# Mutating an antibody Fv against a bacterial carrier domain

The target was a bacterial carrier domain-containing protein, possibly represented here by a single domain. The site combined a largely hydrophobic helical surface with neighbouring loops and acidic side chains.

Target sequence: MKHEQLVREFFARNAASSLPEGQDGLDVYYLDAGLIDSFGIVTMISDFESALGITFTAEDMQSYEFQTVGGLIGILDRLAASSAA

Starting Fv: VH: QVQLVQSGAEVKKPGASVKVSCKASGYTFRFPLDHWVRQAPGQGLEWMGTIHPQVGKKNYAQKFQGRVSMTRDTSTSTVYMELSSLRYEDTAVYYCARNDLLSFTDSPQPSEAQLEYWGQGTLVTVSS VL: QSVLTQPASVSGSPGQSITISCTGTSSDVGDDDYVSWYQQHPGKAPKLMIYEDSKRPSGVSSRFSGSKSGNTASLTISGLQAEDEADYYCFSDGGKDVFVFGGGTKLTVL

In silico complex, binder last:
């Protein structure tokens, strides 16, 4: 997971509570758990797109993977690899 | 041309449920936020809740918690609002409204309180 | 809690300016970051007139202006015209994904 630290740092700065360490943190359903509110989701998408030079697709956002911390990291890893020149 | 097209008027008995649909067309919304708003006859606008159609996150006004359910079908670009245990005072026009919280351009992102697009309204009448 | 108070009605003559107020009643529900204003003619869906306190969407007349100071947002309509006769609502983010409309103001043009 190439972008785990980036994602964990985002949640450390912006979430209502901290993520558990290790795999337990990766399994968190951060939208359902309310770790970030609606504004926080928009900030998350904008920040990651800017930092990585990527664009989330509708399919990415609608995916099951987008619902968990670990799944989100996987999407970022894939999108960043695809945008590399 | 952007359109939010809602399902047709409904007549329901007290205790029943109603499910109103809202289908978006004519514009590809990048990260929409949908609001449901109702207006009883001769009354003002009342916010009921939101849904993010892309990710399915929902927030309901406390007044409707336990009676309202908002869902979406991403394959048809449609959101739904279901209100259960209907009462006479639930007689109202129900509106969906939408904005796009992210754009495909570098334009400033709209606030969540910016309801730029509105459906035509759906009259739900609760009578015996 | 998150309550936005508007006068029930206001009136003005053609060519005059009027202002509709929208006052928050609680500072502890969360930040009121942005206020938007909606015009509603009878039998029609509301129309966005002002967003982010003072910005106008494309196609909205410059006769409509918005401002916010402290807990009060204001919609000012200059050069009143007959078609401005409608109901007007403020709307805001009450914080923590909670939203609220003002009670509405009926504008009569006499």
């Amino acid at each position: 997971m190439k972008h785990e630290q980036l994602v964990r740092e985002f949640f450390a700065r912006n979430a209502a509570s901290s993520l558990p360490e290790g795999q337990d943190g990766l399994d968190v359903y951060y939208l359902d758990a309310g770790l970030i509110d609606s504004f926080g989701i928009v900030t998350m998408i904008s920040d990651f797109e800017s930092a990585l030079g990527i664009t989330f697709t509708a399919e990415d956002m609608q995916s099951y993977e987008f619902q968990t911390v670990g799944g989100l990291i996987g999407i970022l890893d894939r999108l960043a690899a695809s945008s590399a020149a | 041309q952007v359109q939010l097209v809602q399902s047709g008027a409904e007549v329901k008995k007290p205790g029943a449920s109603v499910k109103v649909s809202c289908k978006a067309s004519g514009y590809t919304f990048r990260f929409p936020l949908d609001h449901w708003v109702r207006q009883a006859p001769g009354q003002g606008l009342e916010w009921m809740g939101t849904i993010h159609p892309q990710v399915g996150k929902k927030n309901y006004a406390q007044k409707f918690q336990g009676r309202v359910s908002m869902t979406r079908d991403t394959s048809t670009s449609t959101v739904y609002m279901e209100l259960s245990s209907l009462r006479y005072e639930d007689t109202a026009v129900y509106y969906c409204a939408r904005n796009d919280l992210l754009s495909f351009t570098d334009s400033p992102q709209p606030s969540e309180a910016q309801l730029e697009y509105w459906g035509q309204g759906t009259l739900v009448t609760v009578s015996s | 809690q998150s309550v936005l108070t508007q006068p029930a009605s206001v009136s003005g003559s053609p060519g005059q300016s009027i202002t509709i107020s929208c006052t928050g009643t609680s500072s502890d529900v969360g930040d009121d970051d942005y206020v938007s204003w909606y015009q509603q003619h009878p039998g029609k869906a509301p129309k966005l007139m002002i967003y982010e306190d003072s910005k106008r969407p494309s196609g909205v007349s410059s006769r409509f202006s918005g401002s916010k100071s402290g807990n009060t947002a204001s919609l000012t309509i200059s050069g009143l015209q007959a078609e401005d006769e409608a109901d007007y609502y403020c709307f805001s983010d009450g914080g923590k994904d909670v939203f609220v409309f003002g009670g509405g103001t009926k504008l009569t043009v006499l």

All structures and binding outcomes came from computed models of the complex, not from measurements. Binder residues are labelled VH or VL and numbered sequentially along each chain, without an antibody numbering scheme; unlabelled residues belong to the target.

In the starting design, VH Arg30 formed a salt bridge with Glu49, and VH Phe31 rested on Val42 and Ile45. VH Val55 lay against Leu31, Met61 and Phe66, while VL Asp97 sat beside Asp37 and Ser38. This design served as the first running best.

## VH His52Phe

Predicted binding after VH His52Phe was greatly reduced. Neither side chain at this CDR-H2 position made steady contact with the target, but the pose shifted. VH Phe31 left Ile45, VH Val55 left Leu31, and VH Gln54 lost its hydrogen bond to Gln62. New contacts with Met61 and Gln67 apparently did not compensate, and the starting design was kept.

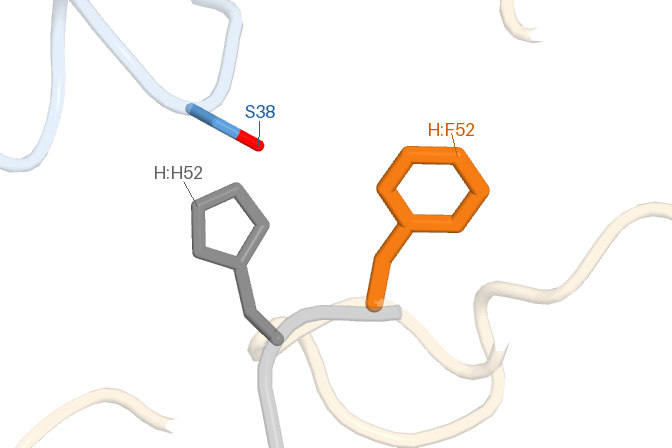
VH His52Phe near Ser38, with the old side chain in gray, the new one in orange and the target in blue. The close-ups each come from a single predicted structure, whose polar contacts are dashed; the text follows the consensus of the predictions, so the two can differ.

## VH Phe29Ser, Glu112Arg and Leu115Ile

Together, VH Phe29Ser, Glu112Arg and Leu115Ile improved predicted binding. In CDR-H3, VH Glu112 had hydrogen-bonded to the backbone of Phe39, whereas arginine lay against that residue. VH Leu101 and VL Asp93 also reached Phe39, and VH Pro110 met Val42. The other two positions had no steady target contact before or after.

Fuller burial of Phe39 may have helped, although no single mutation could be credited. This mutant became the running best.

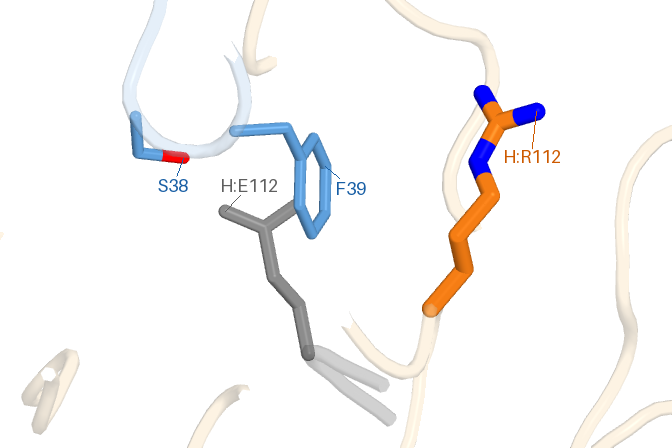
VH Glu112Arg beside Ser38 and Phe39.

## VH Arg30Gln, Lys57Pro and Arg112Asn

For the mutant with VH Arg30Gln, Lys57Pro and Arg112Asn, the computed strength of binding shrank sharply, and no reliable pose emerged. In the running best, VH Arg30 paired with Glu49, VH Lys57 touched Asp37 and hydrogen-bonded to the Leu31 backbone, and VH Arg112 rested on Phe39. Removing three positive charges facing an acidic target was plausibly costly, as was proline's restriction of the backbone. The mutations were discarded.

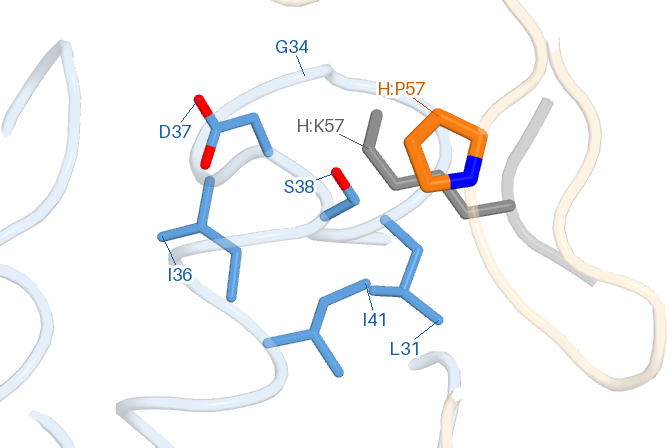
VH Lys57Pro with Leu31, Gly34, Ile36, Asp37, Ser38 and Ile41.

## VH Val55Arg, VH Ser111His and VL Phe99Trp

The mutant combining VH Val55Arg, VH Ser111His and VL Phe99Trp was expected to bind far less avidly than the running best. It could not be placed with confidence and was dropped. VH Val55 had occupied the hydrophobic patch of Leu31, Met61 and Phe66, an unlikely home for a long, charged arginine. VL Phe99 had contacted Phe39 and VH Ser111 had grazed it, so larger replacements might also have caused crowding.

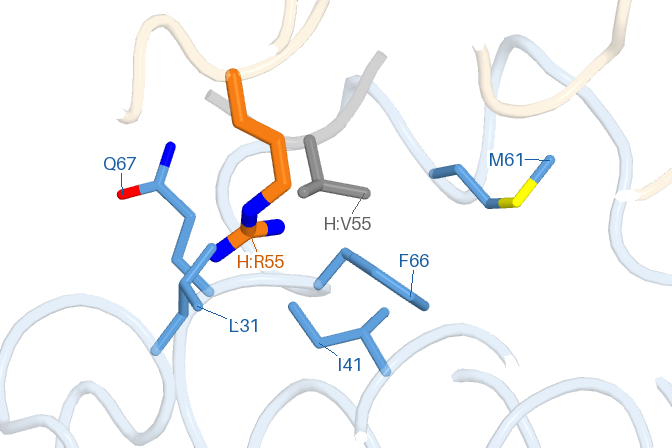
VH Val55Arg among Leu31, Ile41, Met61, Phe66 and Gln67.

## VH Glu116Gln

Modelled binding after VH Glu116Gln was reduced. This CDR-H3 position had no steady target contact in either form. Nevertheless, VH Leu101 lost Phe39 and Val42, and VL Asp93 lost Phe39, while VH Gln109 gained it. The glutamate may have supported the loop's shape, but the contacts revealed no direct cause. The running best stood.

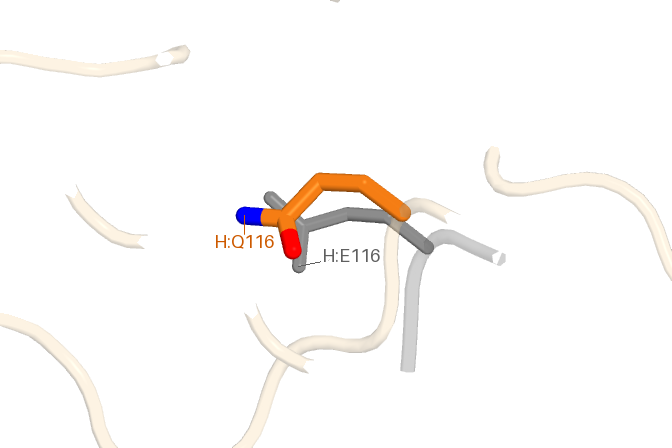
VH Glu116Gln, with no target residue close enough to be drawn.

## VH Phe31Pro, VH Lys57Trp and VL Lys96Arg

The prediction for VH Phe31Pro, VH Lys57Trp and VL Lys96Arg was much poorer binding. Proline gave up the contacts of VH Phe31 with Val42 and Ile45, and VL Arg96 lost the lysine's faint contact with Asp37. VH Trp57 spread over Leu31, Ala33, Asp37, Ser38 and Ile41 and hydrogen-bonded to the Ile36 backbone.

However, the pose shifted, breaking hydrogen bonds to Gln62 and Gln67 and separating VH Leu101 from Phe39. A broader footprint for one residue had not made a better interface, and none of the mutations was retained.

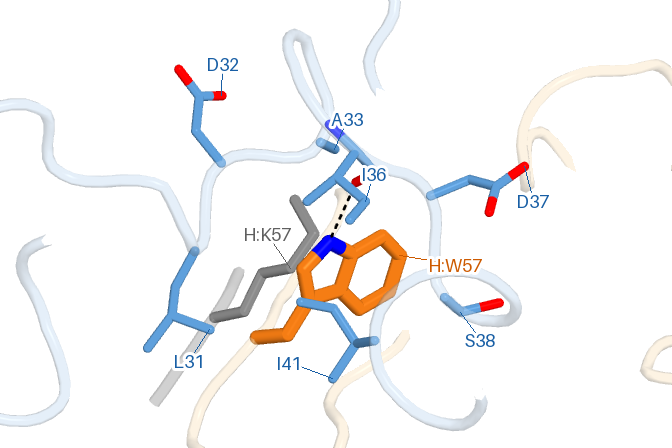
VH Lys57Trp with Leu31, Asp32, Ala33, Ile36, Asp37, Ser38 and Ile41.

## VL Asp93Tyr

With VL Asp93Tyr, the predicted strength of binding grew. The aspartate in CDR-L3 had touched Phe39; tyrosine kept that contact and added a hydrogen bond to Asp37. An aromatic ring bearing a hydroxyl donor probably suited these adjacent aromatic and acidic residues better than a carboxylate did. This mutant became the running best.

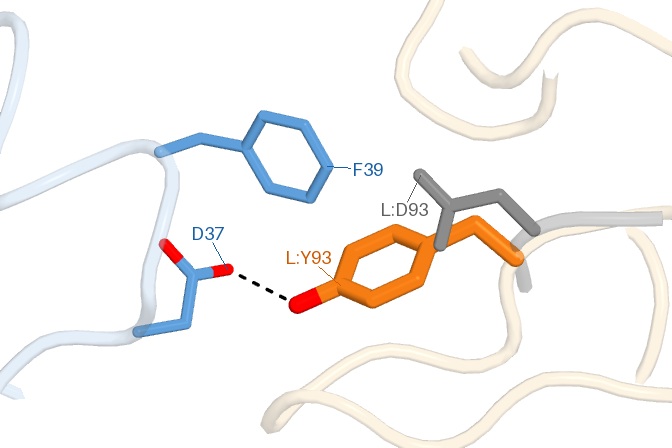
VL Asp93Tyr beside Asp37 and Phe39.

## VH His52Phe and Gln109Val

The mutant with VH His52Phe and Gln109Val was predicted to bind more avidly than the running best, and replaced it. VH His52 had only brushed Ser38 and Ile41, but phenylalanine settled against both and against Val42. VH position 109 had no steady target contact in either form.

Elsewhere, VH Phe31 gained Met61, VH Lys57 gained Ile41, and VH Leu33 moved from Ser38 to Phe39. VH Val55 lost Met61, and VH Gln54 lost its hydrogen bond to Gln62.

VH His52Phe alone had fared badly in the starting design. Its ring presumably reached the hydrophobic helix here because of the intervening mutations, VH Gln109Val, or both.

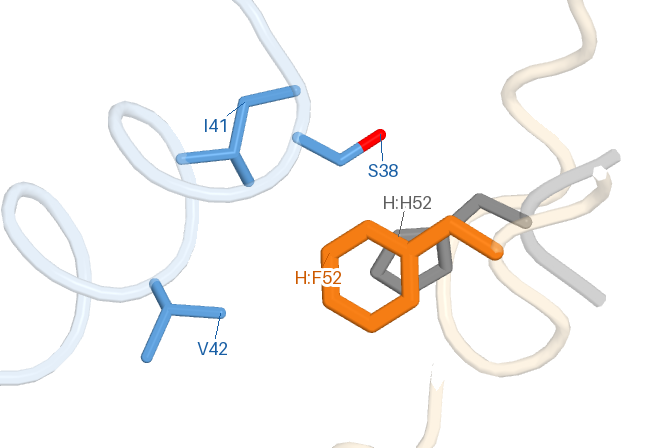
VH His52Phe against Ser38, Ile41 and Val42.

## VL Asp97Thr

Computed binding after VL Asp97Thr fell steeply, with no dependable pose. The aspartate in CDR-L3 had looked unfavorable because it lay near the like-charged Asp37, yet it hydrogen-bonded to both the backbone and side chain of Ser38. Those bonds probably outweighed the repulsion, and threonine apparently could not reproduce them. The aspartate was kept.

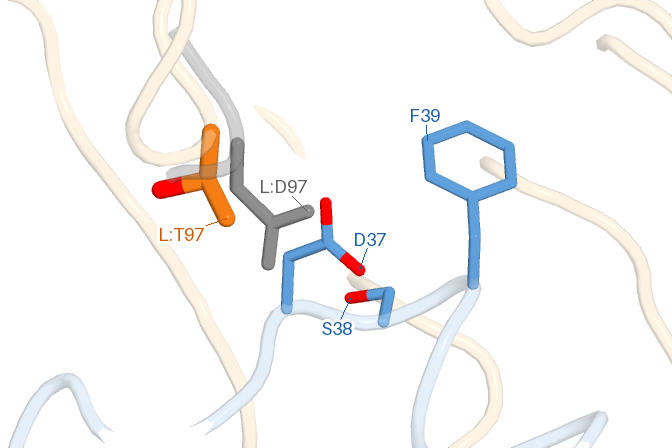
VL Asp97Thr laid onto the earlier design's pose, near Asp37, Ser38 and Phe39.

## VH Asn99Val and VL Asp97Asn

Pairing VH Asn99Val with VL Asp97Asn gave much poorer predicted binding. VH Val99 lost the asparagine's slight contact with Phe39, and VL Asn97 no longer held Ser38 or any other target residue. Since asparagine is close to aspartate in shape, the carboxylate itself may have mattered, though the accompanying mutation prevented a firm conclusion. Both were discarded.

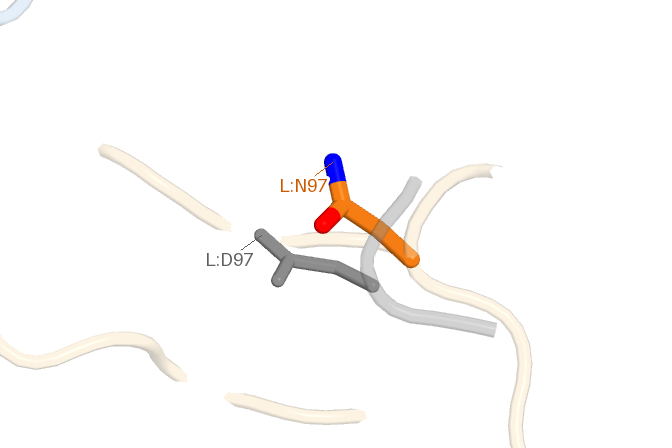
VL Asp97Asn, with the old binder laid onto the new pose and no target residue near enough to draw.

## VH Leu33Ser and Asn99Glu

For VH Leu33Ser with Asn99Glu, the modelled strength of binding shrank greatly. Both original residues had bordered Phe39, the asparagine only lightly. The Fv adopted a different pose, in which VH Ser33 hydrogen-bonded to the Asp32 backbone and VH Glu99 had no steady contact. A small polar residue and a charged one were probably poor neighbours for the Phe39 ring. The running best was unchanged.

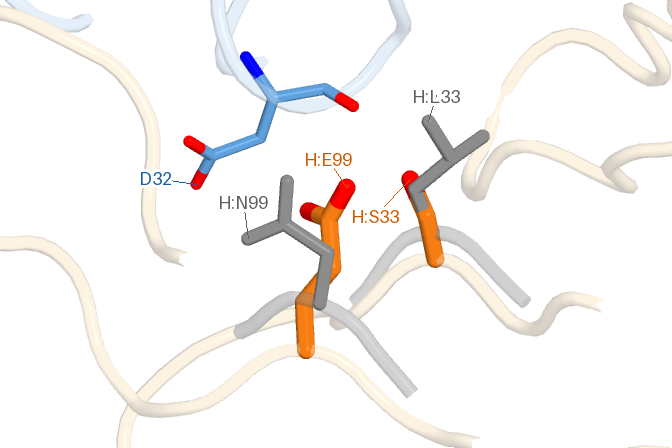
VH Leu33Ser and Asn99Glu with Asp32, the old binder laid onto the new pose.

## VL Tyr93Leu

The VL Tyr93Leu mutant was expected to bind far less avidly than the running best. Leucine kept neither the hydrogen bond to Asp37 nor the contact with Phe39, which VH Leu33 also lost. VH Leu102 and VH Pro110 gained Val42, but hydrophobicity alone seemed insufficient at VL position 93. Tyrosine stayed.

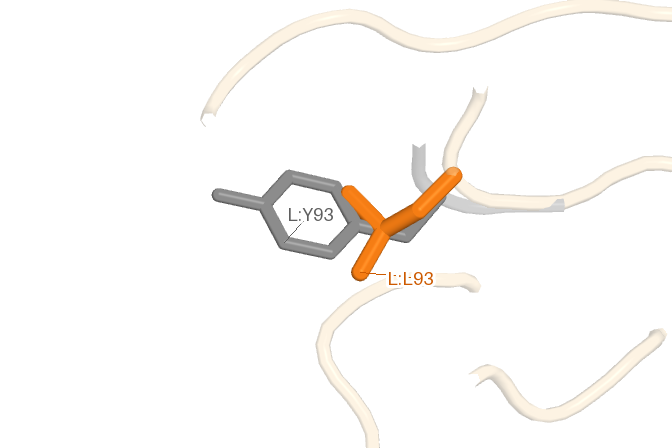
VL Tyr93Leu, with the old binder laid onto the new pose and no target residue within drawing range.

## VH Leu33Tyr and VL Asp97Trp

Predicted binding after VH Leu33Tyr and VL Asp97Trp was greatly reduced. In a different pose, VH Tyr33 lacked the leucine's contact with Phe39, and VL Trp97 merely grazed Ser38, without the aspartate's hydrogen bonds. Either bulky ring might have displaced the Fv, and neither was carried forward.

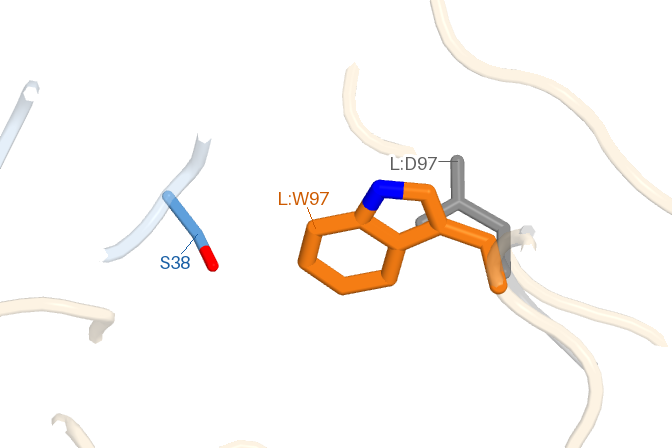
VL Asp97Trp near Ser38, with the old binder laid onto the new pose.

## VH Arg30Leu, Phe31Trp and Arg112Met

The computed result of VH Arg30Leu, Phe31Trp and Arg112Met was much poorer binding, with no trustworthy pose. Leucine could supply neither the salt bridge from VH Arg30 to Glu49 nor a side-chain hydrogen bond to the Phe56 backbone. Tryptophan may have been too large where VH Phe31 had met Val42, Ile45 and Met61, and methionine removed the charge of VH Arg112 beside Phe39. These effects could not be separated, and the mutant was set aside.

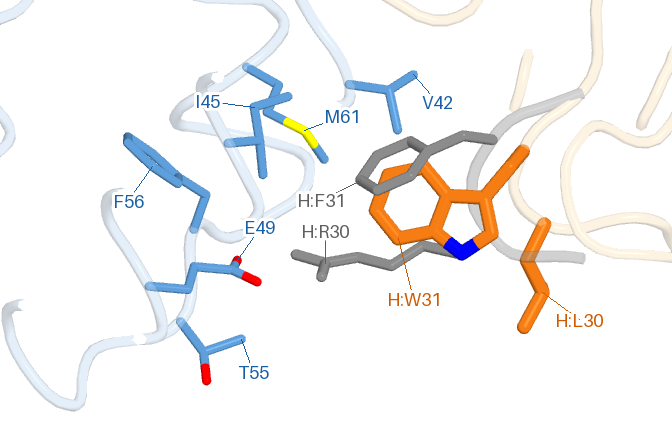
VH Phe31Trp and Arg30Leu laid onto the earlier design's pose, with Val42, Ile45, Glu49, Thr55, Phe56 and Met61.

## VL Tyr93Phe

For VL Tyr93Phe, the predicted strength of binding shrank sharply. The ring still met Phe39, but without the hydroxyl it could not hydrogen-bond to Asp37. The pose shifted: despite some new contacts, VH Phe31 lost Ile45, and VH Phe52 lost Ser38 and Ile41. The hydroxyl therefore appeared to help position the whole Fv, and tyrosine was retained.

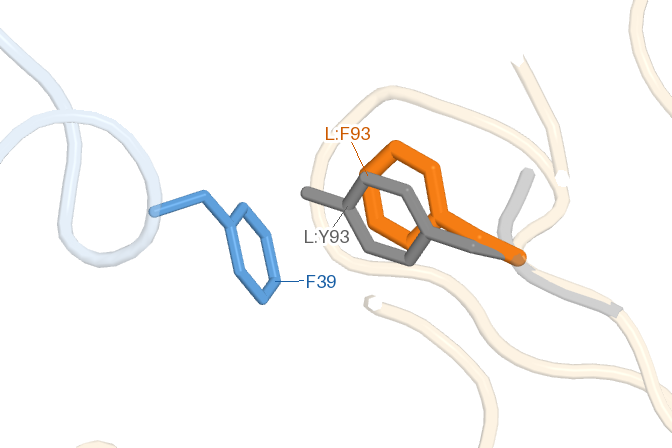
VL Tyr93Phe beside Phe39, with the old binder laid onto the new pose.

## The final design and what the target wanted

The overall best carried VH Phe29Ser, His52Phe, Gln109Val, Glu112Arg and Leu115Ile, together with VL Asp93Tyr. Its interface was modelled with confidence, and it was predicted to bind far better than the starting design.

Final Fv: VH: QVQLVQSGAEVKKPGASVKVSCKASGYTSRFPLDHWVRQAPGQGLEWMGTIFPQVGKKNYAQKFQGRVSMTRDTSTSTVYMELSSLRYEDTAVYYCARNDLLSFTDSPVPSRAQIEYWGQGTLVTVSS VL: QSVLTQPASVSGSPGQSITISCTGTSSDVGDDDYVSWYQQHPGKAPKLMIYEDSKRPSGVSSRFSGSKSGNTASLTISGLQAEDEADYYCFSYGGKDVFVFGGGTKLTVL

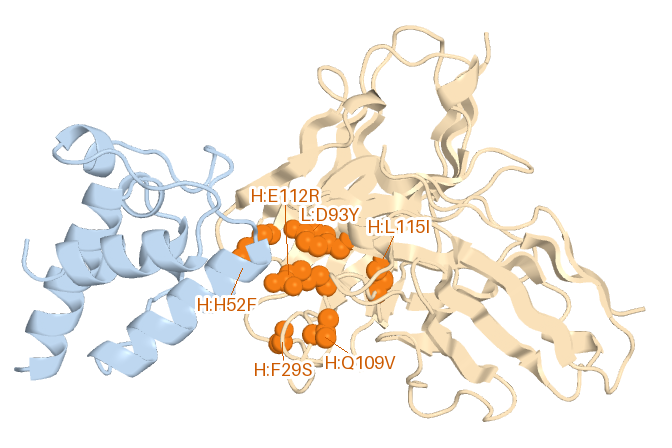
The final complex, with the target in pale blue, the binder in pale orange and side chains that differ from the start as orange spheres.

The predictions favored enclosing Phe39 with VH Leu33, VH Leu101, VH Arg112, VL Tyr93 and VL Phe99. They also favored phenylalanines at VH 31 and, in a suitable background, VH 52 over the Ile41 to Ile45 stretch, with a compact hydrophobic residue at VH 55 against Leu31 and Phe66.

Polar groups appeared to fix the pose. Single mutations most clearly supported the VL Tyr93 hydroxyl for Asp37 and the VL Asp97 carboxylate for Ser38. Support for VH Arg30 at Glu49 and VH Lys57 at the Leu31 backbone came only from combined mutations.

The predictions argued against removing these polar groups, even one near a like charge, and against neutralizing VH Glu116. Less certainly, they disfavored charge at VH 55, proline at VH 31 or 57, and bulkier rings where the existing side chain already fitted.